Substitutions in a minibinder against a Rap1a immunity protein domain

The starting design is an 83-residue helical minibinder that lays its second helix against a Rap1a immunity protein domain-containing protein from Acetobacteraceae. All structures and binding effects here are model predictions, and experiments might show otherwise.

Target sequence: MRGAIVTGTSAAMLAAMLTAHAARAQTVPPEGRRSPPRTVAALAEVCATPPSSPDYTAARYFCAGFLSGVGQYHAALHPVGGTRPPLFCVPNPPPRLVDVAAAFVAWAQANPQFGGEAAVDGLMRFAQQTYPCPPQSSGATGGRGR

Starting design: NSEEERKKYIIKEFKKLRKKALKVIKKNKGDKEKARIELEDEFLNLDWQMGINNKIRTEELFKFFMYLFFSLHGEIFEKLEKQ

Folding the sequences together gives this model.
């Protein structure tokens, strides 16, 4: 883990790639706002941070980490051969992370009535609408590898 | 699905990533910032793919993945700096 933290591996580790200069003042966390995004609207704003923003790298990695963490936890709760049906079904081949993030931002913008909901709850609404599971059980998968 | 099969899969995916990363550097000669953005997209996507496909199930696989990730990221971004 030492020495390798400079190269970064997950979104949380890559946020530490920002150099040790006085980054606290301007680069990480997002400008003017130093709390994690707790709502759909706040998460979507982080995910939509433009490349021109000084906060872009941190926001990109936070967004990626949030989406990846939710996806990983969902996959752990719904293993192949498990008894609990999944809440959404990732297609095969799986969508690219950047495309998932863009789709979530677009969904949040189209659904401002959910903007005040907890970020994870809205993300699940989005995932269920965008990646629905097929109705068949036998011979069908949720669109991801076994 | 043995750990050896998962390690081989992980190696294969990092070889694909390396090829894509070198193409990104070549495609974006003269615009290192655009290259950095695209390169980080590729690295983040690989991590995402491993997570949603539940490929990193054990501490050993996690350490193996992290070693390859750090090694390749360092190599690629050093090449970008030197172009």
């Amino acid at each position: 883990m030492r020495g390798a933290i400079v190269t970064g591996t997950s979104a949380a580790m890559l946020a530490a790639m920002l150099t040790a200069h006085a980054a606290r003042a301007q680069t990480v966390p997002p400008e003017g706002r130093r709390s994690p995004p707790r709502t759909v609207a706040a998460l979507a704003e982080v995910c939509a941070t433009p490349p021109s923003s000084p906060d872009y790298t941190a926001a990109r990695y936070f967004c990626a980490g949030f989406l990846s963490g939710v996806g990983q936890y969902h996959a752990a709760l719904h293993p192949v051969g498990g008894t609990r049906p999944p809440l959404f079904c990732v297609p095969n081949p799986p969508p690219r992370l950047v495309d998932v993030a863009a789709a979530f931002v677009a969904w949040a913008q189209a659904n401002p009535q959910f903007g005040g909901e907890a970020a994870v709850d809205g993300l699940m609404r989005f995932a269920q609408q965008t990646y629905p599971c097929p109705p068949q059980s036998s011979g069908a998968t949720g669109g991801r590898g076994r | 699905n043995s750990e050896e099969e998962r390690k081989k899969y992980i190696i294969k995916e990092f070889k694909k990533l390396r090829k894509k990363a070198l193409k990104v550097i070549k495609k974006n000669k003269g615009d290192k910032e655009k290259a950095r953005i695209e390169l980080e997209d590729e690295f983040l996507n690989l991590d995402w793919q491993m997570g949603i496909n539940n490929k990193i199930r054990t501490e050993e696989l996690f350490k193996f993945f992290m070693y390859l990730f750090f090694s390749l990221h360092g190599e690629i971004f050093e090449k970008l700096e030197k172009q």

Target residues are always labelled as such; all others belong to the binder. On helix 2, Ile37, Glu40 and Leu44 rest against target Tyr56, Tyr61 and Ala64, while Asp41 and Glu42 form salt bridges with target Arg60 and Arg96, respectively. Trp48 lies against target Leu67, Ser68, Leu97 and Val100. Asn45, Trp48 and Gln49 hydrogen-bond to the target backbone at Pro95 or Leu97, and Ile52 meets target Gly71, Val90 and Pro94. Each mutant is made from, and compared with, the best design so far, called the reference. This is initially the starting design.

1. Changing leucine 44 to phenylalanine, lysine 55 to valine and isoleucine 56 to leucine likely leaves binding unchanged. Phe44 keeps target Tyr61 and Ala64 and also reaches target Arg60, with which Glu40 gains a salt bridge. However, Trp48 loses target Leu67 and Gln49 loses its backbone hydrogen bond, so gains and losses may cancel. Loop positions 55 and 56 make no lasting target contact.

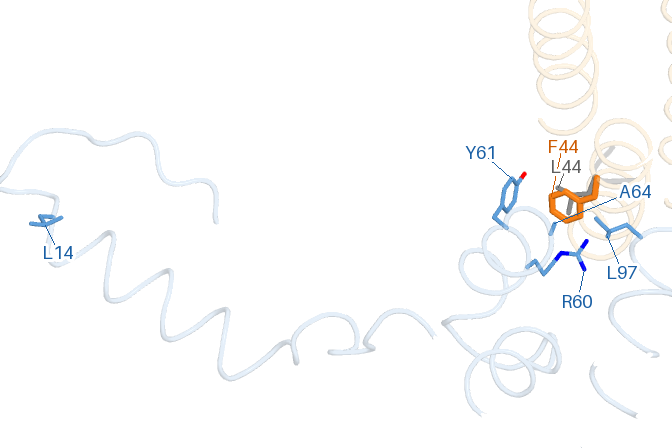
Leucine 44 to phenylalanine near target Arg60, Tyr61 and Ala64, with the old side chain gray, the new one orange and target residues blue. Only one of the repeated predictions is pictured each time, with dashes for its possible hydrogen bonds; only those that persist from model to model count as bonds in the text.

2. The mutant with lysine 20 to tryptophan, aspartate 41 to glutamine and asparagine 45 to phenylalanine is a far weaker predicted binder. It cannot be placed reliably, so its contacts are unknown. Removing the positive Lys20 of helix 1 from near target Arg96 could ease repulsion, but neutral Gln41 cannot form a salt bridge, and the Phe45 side chain cannot hydrogen-bond to target Leu97.

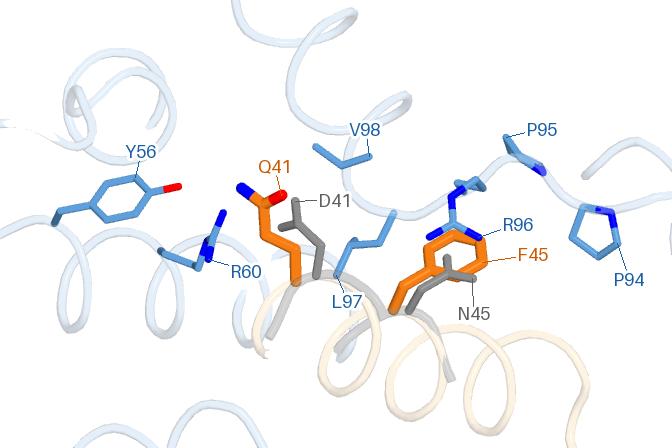
Asparagine 45 to phenylalanine and aspartate 41 to glutamine, laid onto the reference pose near target Arg60, Arg96 and Leu97.

3. Modelling suggests that glutamate 42 to methionine, leucine 44 to tyrosine and glutamine 49 to methionine greatly loosen binding. No dependable pose emerges. The methionines remove the charge that pairs with target Arg96 and the amide beside target Pro95, while Tyr44 brings a hydroxyl to a largely nonpolar contact. Any of these could contribute.

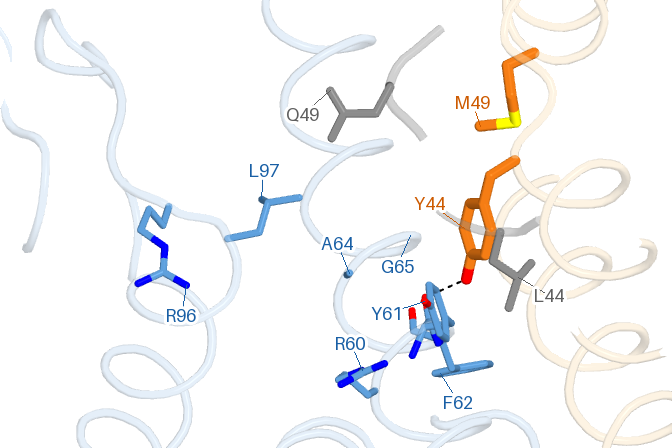
Leucine 44 to tyrosine and glutamine 49 to methionine near target Tyr61, Ala64 and Arg96.

4. With asparagine 45 to glutamate, asparagine 54 to histidine and phenylalanine 70 to arginine, predicted affinity is about maintained. Glu45 adds a salt bridge with target Arg96 and hydrogen-bonds to the backbone of target Leu97 and Val98. The pose shifts, bringing Asp41 to target Tyr56, but Gln49 no longer rests on target Pro94 and Ile37 loses a hydrogen bond to target Arg60. His54 gives up the contact with target Ala75, and position 70 stays off the interface. The losses may offset the new charge pair.

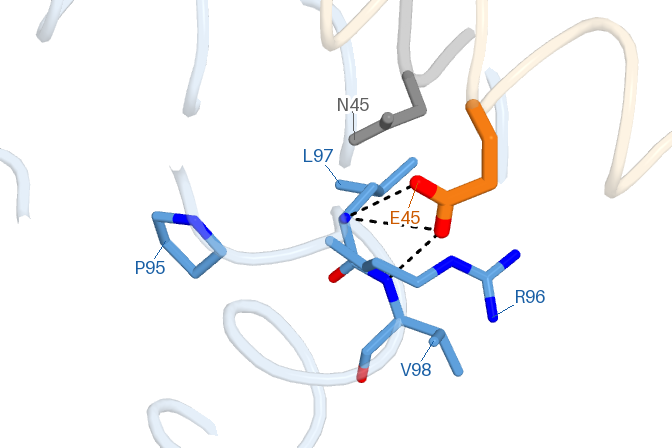
Asparagine 45 to glutamate beside target Arg96, Leu97 and Val98.

5. The set asparagine 45 to serine, aspartate 47 to glutamate and phenylalanine 70 to tyrosine falls far below the reference in predicted binding. Its position on the target is uncertain. Asp47 only grazes target Ser68, whereas Asn45 engages target Arg96 and Leu97, which the shorter serine may fail to reach.

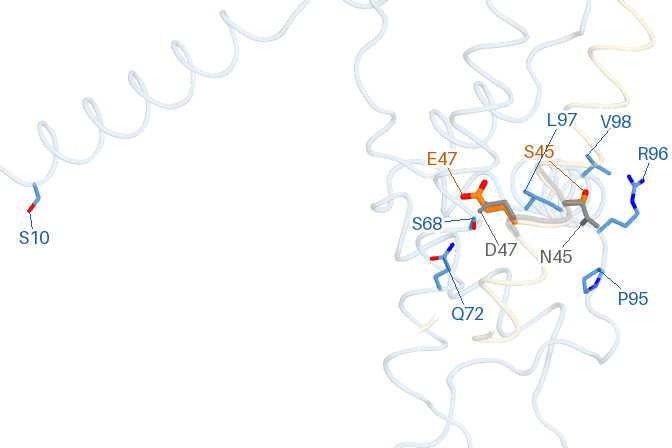
Asparagine 45 to serine and aspartate 47 to glutamate near target Ser68, Arg96 and Leu97.

6. Glutamate 40 to arginine, glutamate 42 to arginine and aspartate 47 to glutamate leave a much weaker predicted binder. No trustworthy complex forms in the model. The two charge reversals would put positive side chains near target Arg60 and Arg96, plausibly replacing attraction with repulsion.

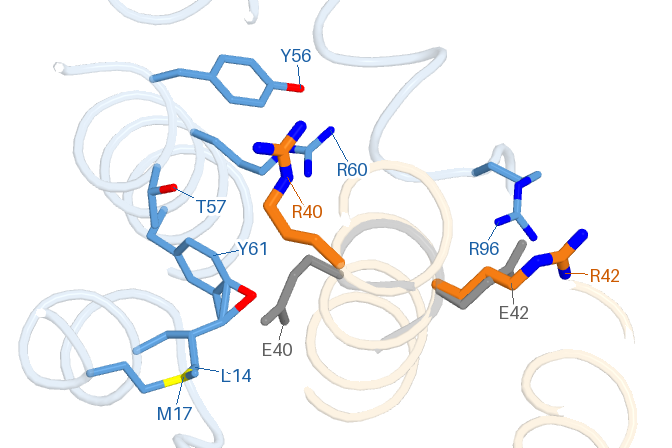
Glutamates 40 and 42 to arginine, laid onto the reference pose near target Arg60, Tyr61 and Arg96.

7. For glutamate 42 to aspartate, glutamine 49 to arginine and phenylalanine 69 to glutamate, the prediction is far worse binding. The pose is unresolved. Asp42 keeps its charge but may be too short to reach target Arg96, and Arg49 adds positive charge beside the same loop. Phe69 has no stable target contact, though a charge there could disturb helix 3.

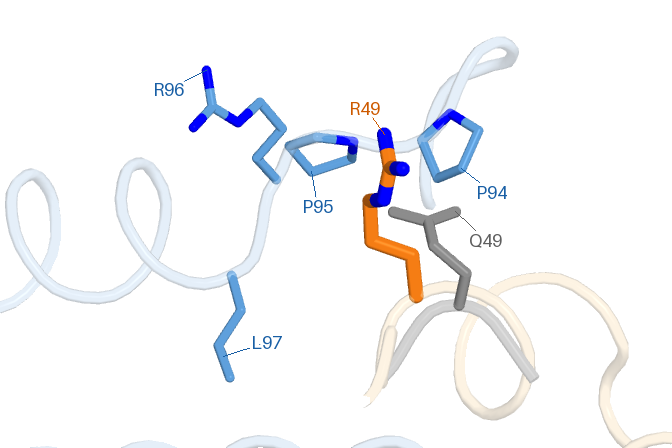
Glutamine 49 to arginine beside target Pro94, Pro95 and Arg96.

8. The mutant carrying aspartate 41 to tyrosine, phenylalanine 69 to leucine and phenylalanine 70 to tyrosine is a weaker predicted binder. Tyr41 trades the salt bridge for packing against target Arg60, Ala64 and Val98, and hydrogen-bonds to the backbone of the last. The pose shifts: Gln49 and Asn53 gain contacts with target Pro94, but Ile37 loses target Tyr56 and Arg60, and Glu40 loses its hydrogen bond to target Tyr61. Positions 69 and 70 remain off the interface. The added packing apparently does not compensate.

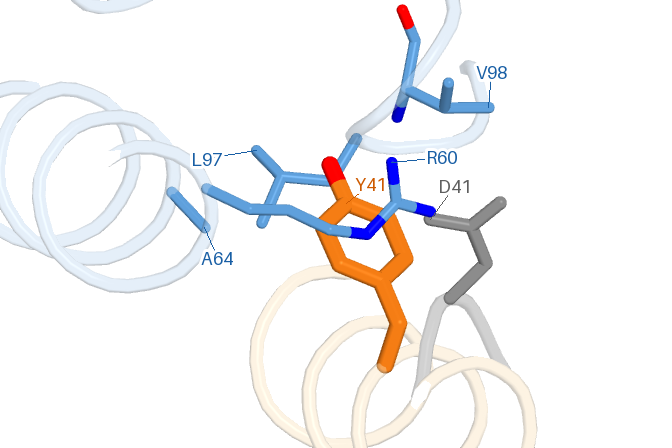
Aspartate 41 to tyrosine among target Arg60, Ala64 and Val98.

9. In the model, glutamate 40 to aspartate, glutamate 42 to glutamine and aspartate 47 to proline sharply loosen binding. No reliable placement is found. Asp40 has less reach toward target Tyr61, Gln42 lacks the charge for target Arg96, and proline may kink the interface helix.

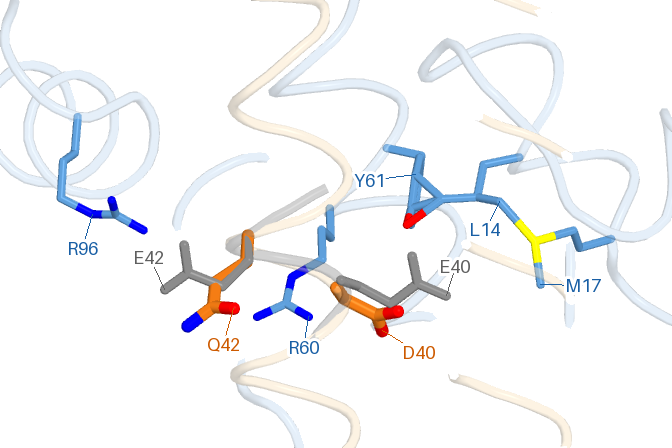
Glutamate 40 to aspartate and glutamate 42 to glutamine, laid onto the reference pose near target Arg60, Tyr61 and Arg96.

10. After aspartate 47 to glutamate, isoleucine 52 to leucine and phenylalanine 70 to tyrosine, computed affinity stays about level. Leu52 holds target Gly71 and Val90 but loses target Pro94, and neither Glu47 nor Tyr70 makes a lasting contact. Both also appear in mutant 5, which points to Ser45 as the likely liability there.

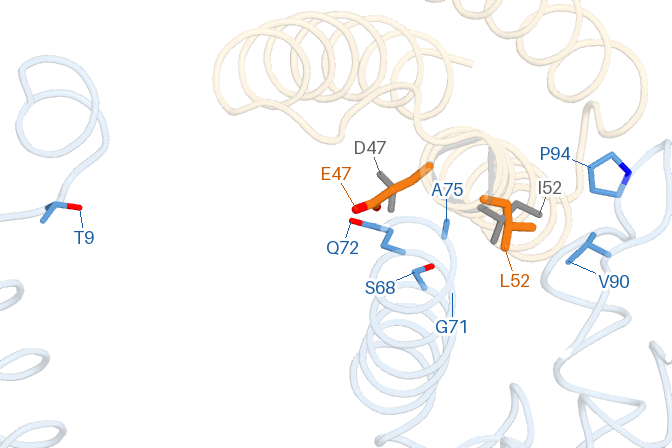
Isoleucine 52 to leucine and aspartate 47 to glutamate near target Ser68, Gly71, Val90 and Pro94.

11. The set asparagine 53 to glutamine, isoleucine 56 to leucine and histidine 73 to phenylalanine outperforms the reference in predicted binding. The longer Gln53 rests against target Pro94, which Asn53 only brushes. The pose shifts and Glu40 gains a salt bridge with target Arg60, while positions 56 and 73 make no stable contact. The new contacts may help, but no single substitution can be credited. This mutant becomes the reference.

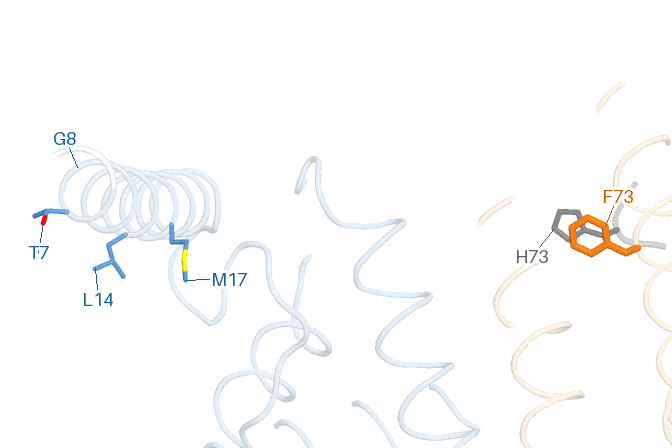
Histidine 73 to phenylalanine, drawn with target Thr7, Gly8, Leu14 and Met17.

12. Lysine 20 to aspartate, asparagine 45 to glutamate and glycine 51 to tyrosine make the binder much weaker in the prediction. Its pose cannot be established. Both acids would seem to suit target Arg96, and mutant 4 tolerates Glu45. Gly51, however, lies close to target Gly71, Gln72 and Ala75, where a large ring may not fit. An effect of Asp20 cannot be excluded.

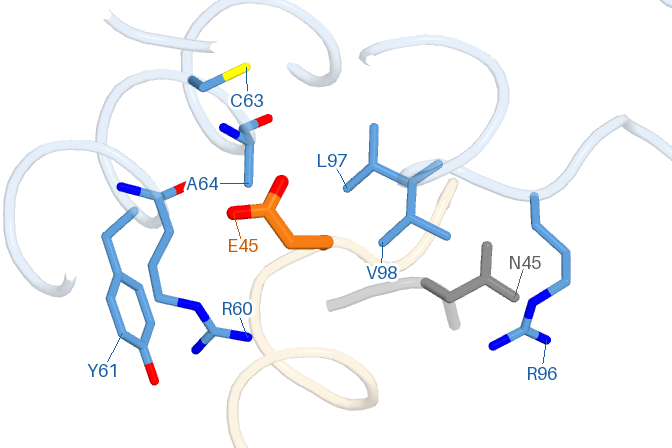
Asparagine 45 to glutamate, laid onto the reference pose near target Arg96, Leu97 and Val98.

13. Changing glutamate 40 to lysine, glutamine 53 to lysine and asparagine 54 to aspartate likely gives far worse binding. The modelled arrangement is unreliable. Lys40 would face the positive target Arg60 in place of a salt bridge, and the other substitutions put charges at the nonpolar target Pro94 and Ala75.

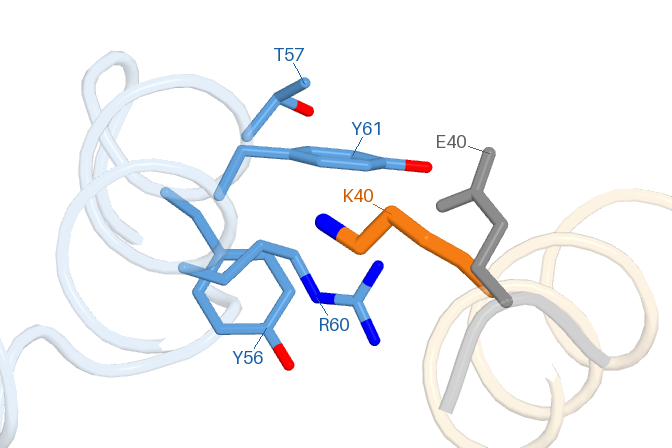
Glutamate 40 to lysine, laid onto the reference pose near target Arg60 and Tyr61.

14. The mutant with glutamate 40 to valine, glutamate 42 to tyrosine and glutamine 49 to valine is predicted to bind far more weakly. It has no credible pose. The salt bridges from positions 40 and 42 to target Arg60 and Arg96 become impossible, and the short Val49 may lose target Pro94. Valine is also a poorer helix former than the residues it replaces.

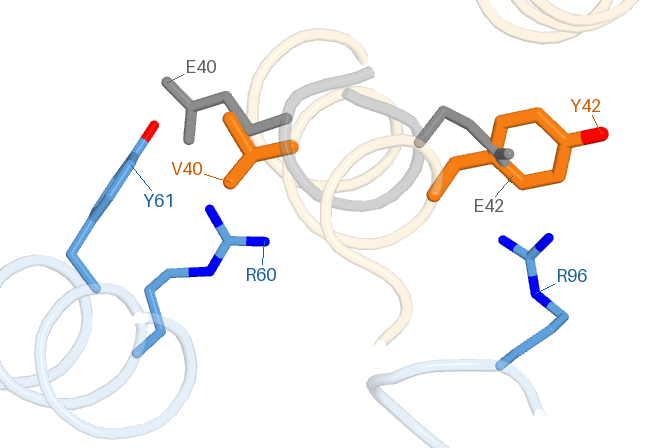
Glutamate 40 to valine and glutamate 42 to tyrosine, laid onto the reference pose near target Arg60, Tyr61 and Arg96.

15. The modelled complex suggests that glutamate 33 to alanine, asparagine 54 to glycine and glutamate 59 to proline tighten binding. Positions 33 and 59 do not engage the target, and Gly54 keeps only a glancing contact with target Ala75. Gln49 gains a hydrogen bond to the backbone of target Pro94. Glycine may ease the turn after helix 2 and proline may steady the start of helix 3, though neither is tested alone. This mutant is the new reference.

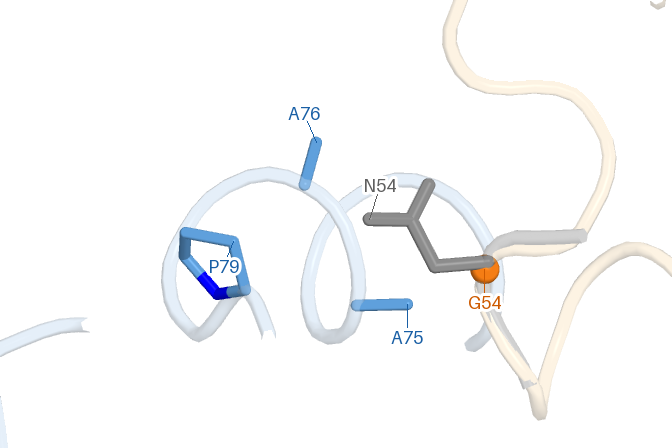
Asparagine 54 to glycine near target Ala75, Ala76 and Pro79.

16. With glutamate 3 to proline, isoleucine 52 to valine and leucine 61 to valine, predicted affinity increases. The smaller Val52 retains target Gly71, Val90 and Pro94 but loses target Phe88, which Ile52 reaches in the reference. Positions 3 and 61 lie off the interface, so the contacts do not explain the gain. All three substitutions carry forward into the reference.

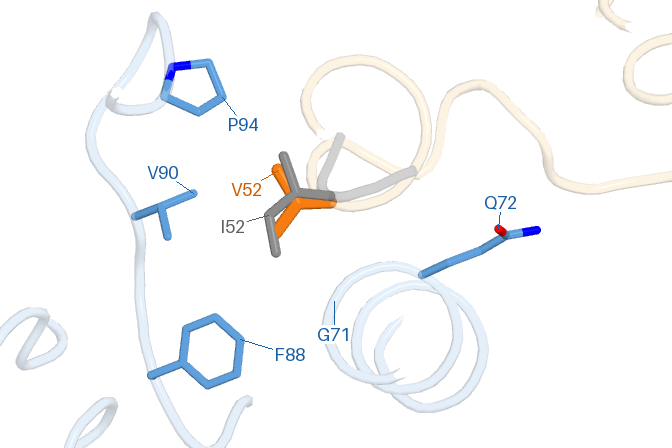
Isoleucine 52 to valine among target Gly71, Phe88, Val90 and Pro94.

17. The set leucine 44 to phenylalanine, aspartate 47 to glycine and serine 71 to alanine underperforms the reference in predicted binding. Phe44 again adds target Arg60 to its contacts, Gly47 loses a marginal contact with target Ser68, and position 71 makes no steady contact. These changes explain little, but a mid-helix glycine may destabilize helix 2.

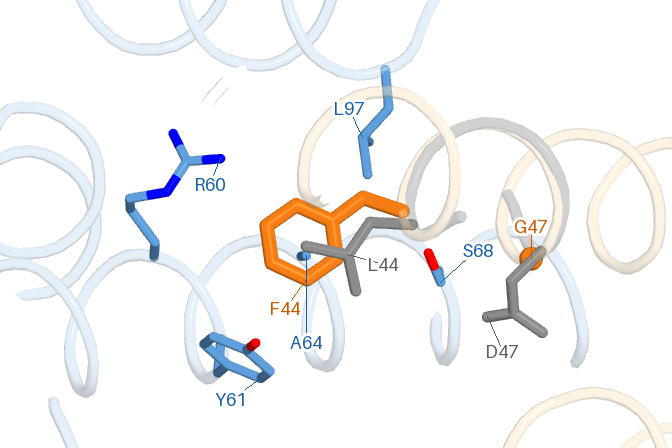
Leucine 44 to phenylalanine and aspartate 47 to glycine near target Arg60, Tyr61, Ala64 and Ser68.

18. Leucine 44 to phenylalanine, aspartate 47 to glycine and lysine 55 to valine leave a weaker predicted binder. Phe44 packs as before and Gly47 skims target Ser68, but Trp48 loses that serine and Gln49 loses its hydrogen bonds to target Pro94 and Pro95. Val55 stays off the interface. Mutant 1 tolerates Phe44 and Val55, so Gly47 is the likelier cause, although the references differ.

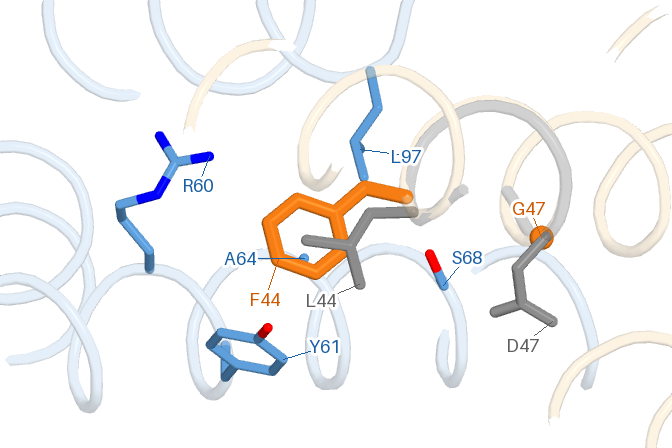
Leucine 44 to phenylalanine and aspartate 47 to glycine, drawn with target Tyr61, Ala64, Ser68 and Leu97.

The best design overall is mutant 16, which also carries the substitutions of mutants 11 and 15. It is predicted to bind far better than the starting design, with a confidently modelled interface.

Final design: NSPEERKKYIIKEFKKLRKKALKVIKKNKGDKAKARIELEDEFLNLDWQMGVQGKLRTPEVFKFFMYLFFSLFGEIFEKLEKQ

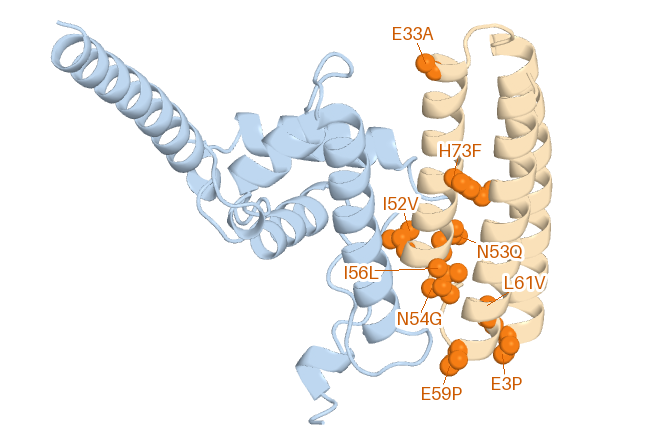
The whole final complex, with the target pale blue, the binder pale orange and side chains that differ from the start as orange spheres.

The predictions favor a helix that offers acids to the target's arginines: Glu40 and Asp41 for target Arg60, and Glu42 for target Arg96. Every mutant altering these positions has worse predicted binding, even with a shorter acid, although none alters one alone. Asn45 and Gln49 supply polar groups for the target backbone from Pro94 to Leu97, and glutamate can serve at 45. Nonpolar packing comes from Ile37 on target Tyr56, Leu44 on target Tyr61 and Ala64, and Trp48, which is never varied, against target Leu67, Ser68, Leu97 and Val100. An aliphatic residue at 52, with valine sufficient, and Gln53 cover the patch around target Pro94.

The predictions argue against positive charge at 40, 42 or 49, serine or phenylalanine at 45, a bulky residue at 51, and glycine or proline at 47, though each is seen only in combination. The favored mutants leave positions 37 to 49 intact and change the end of helix 2, the following loop and sites away from the target.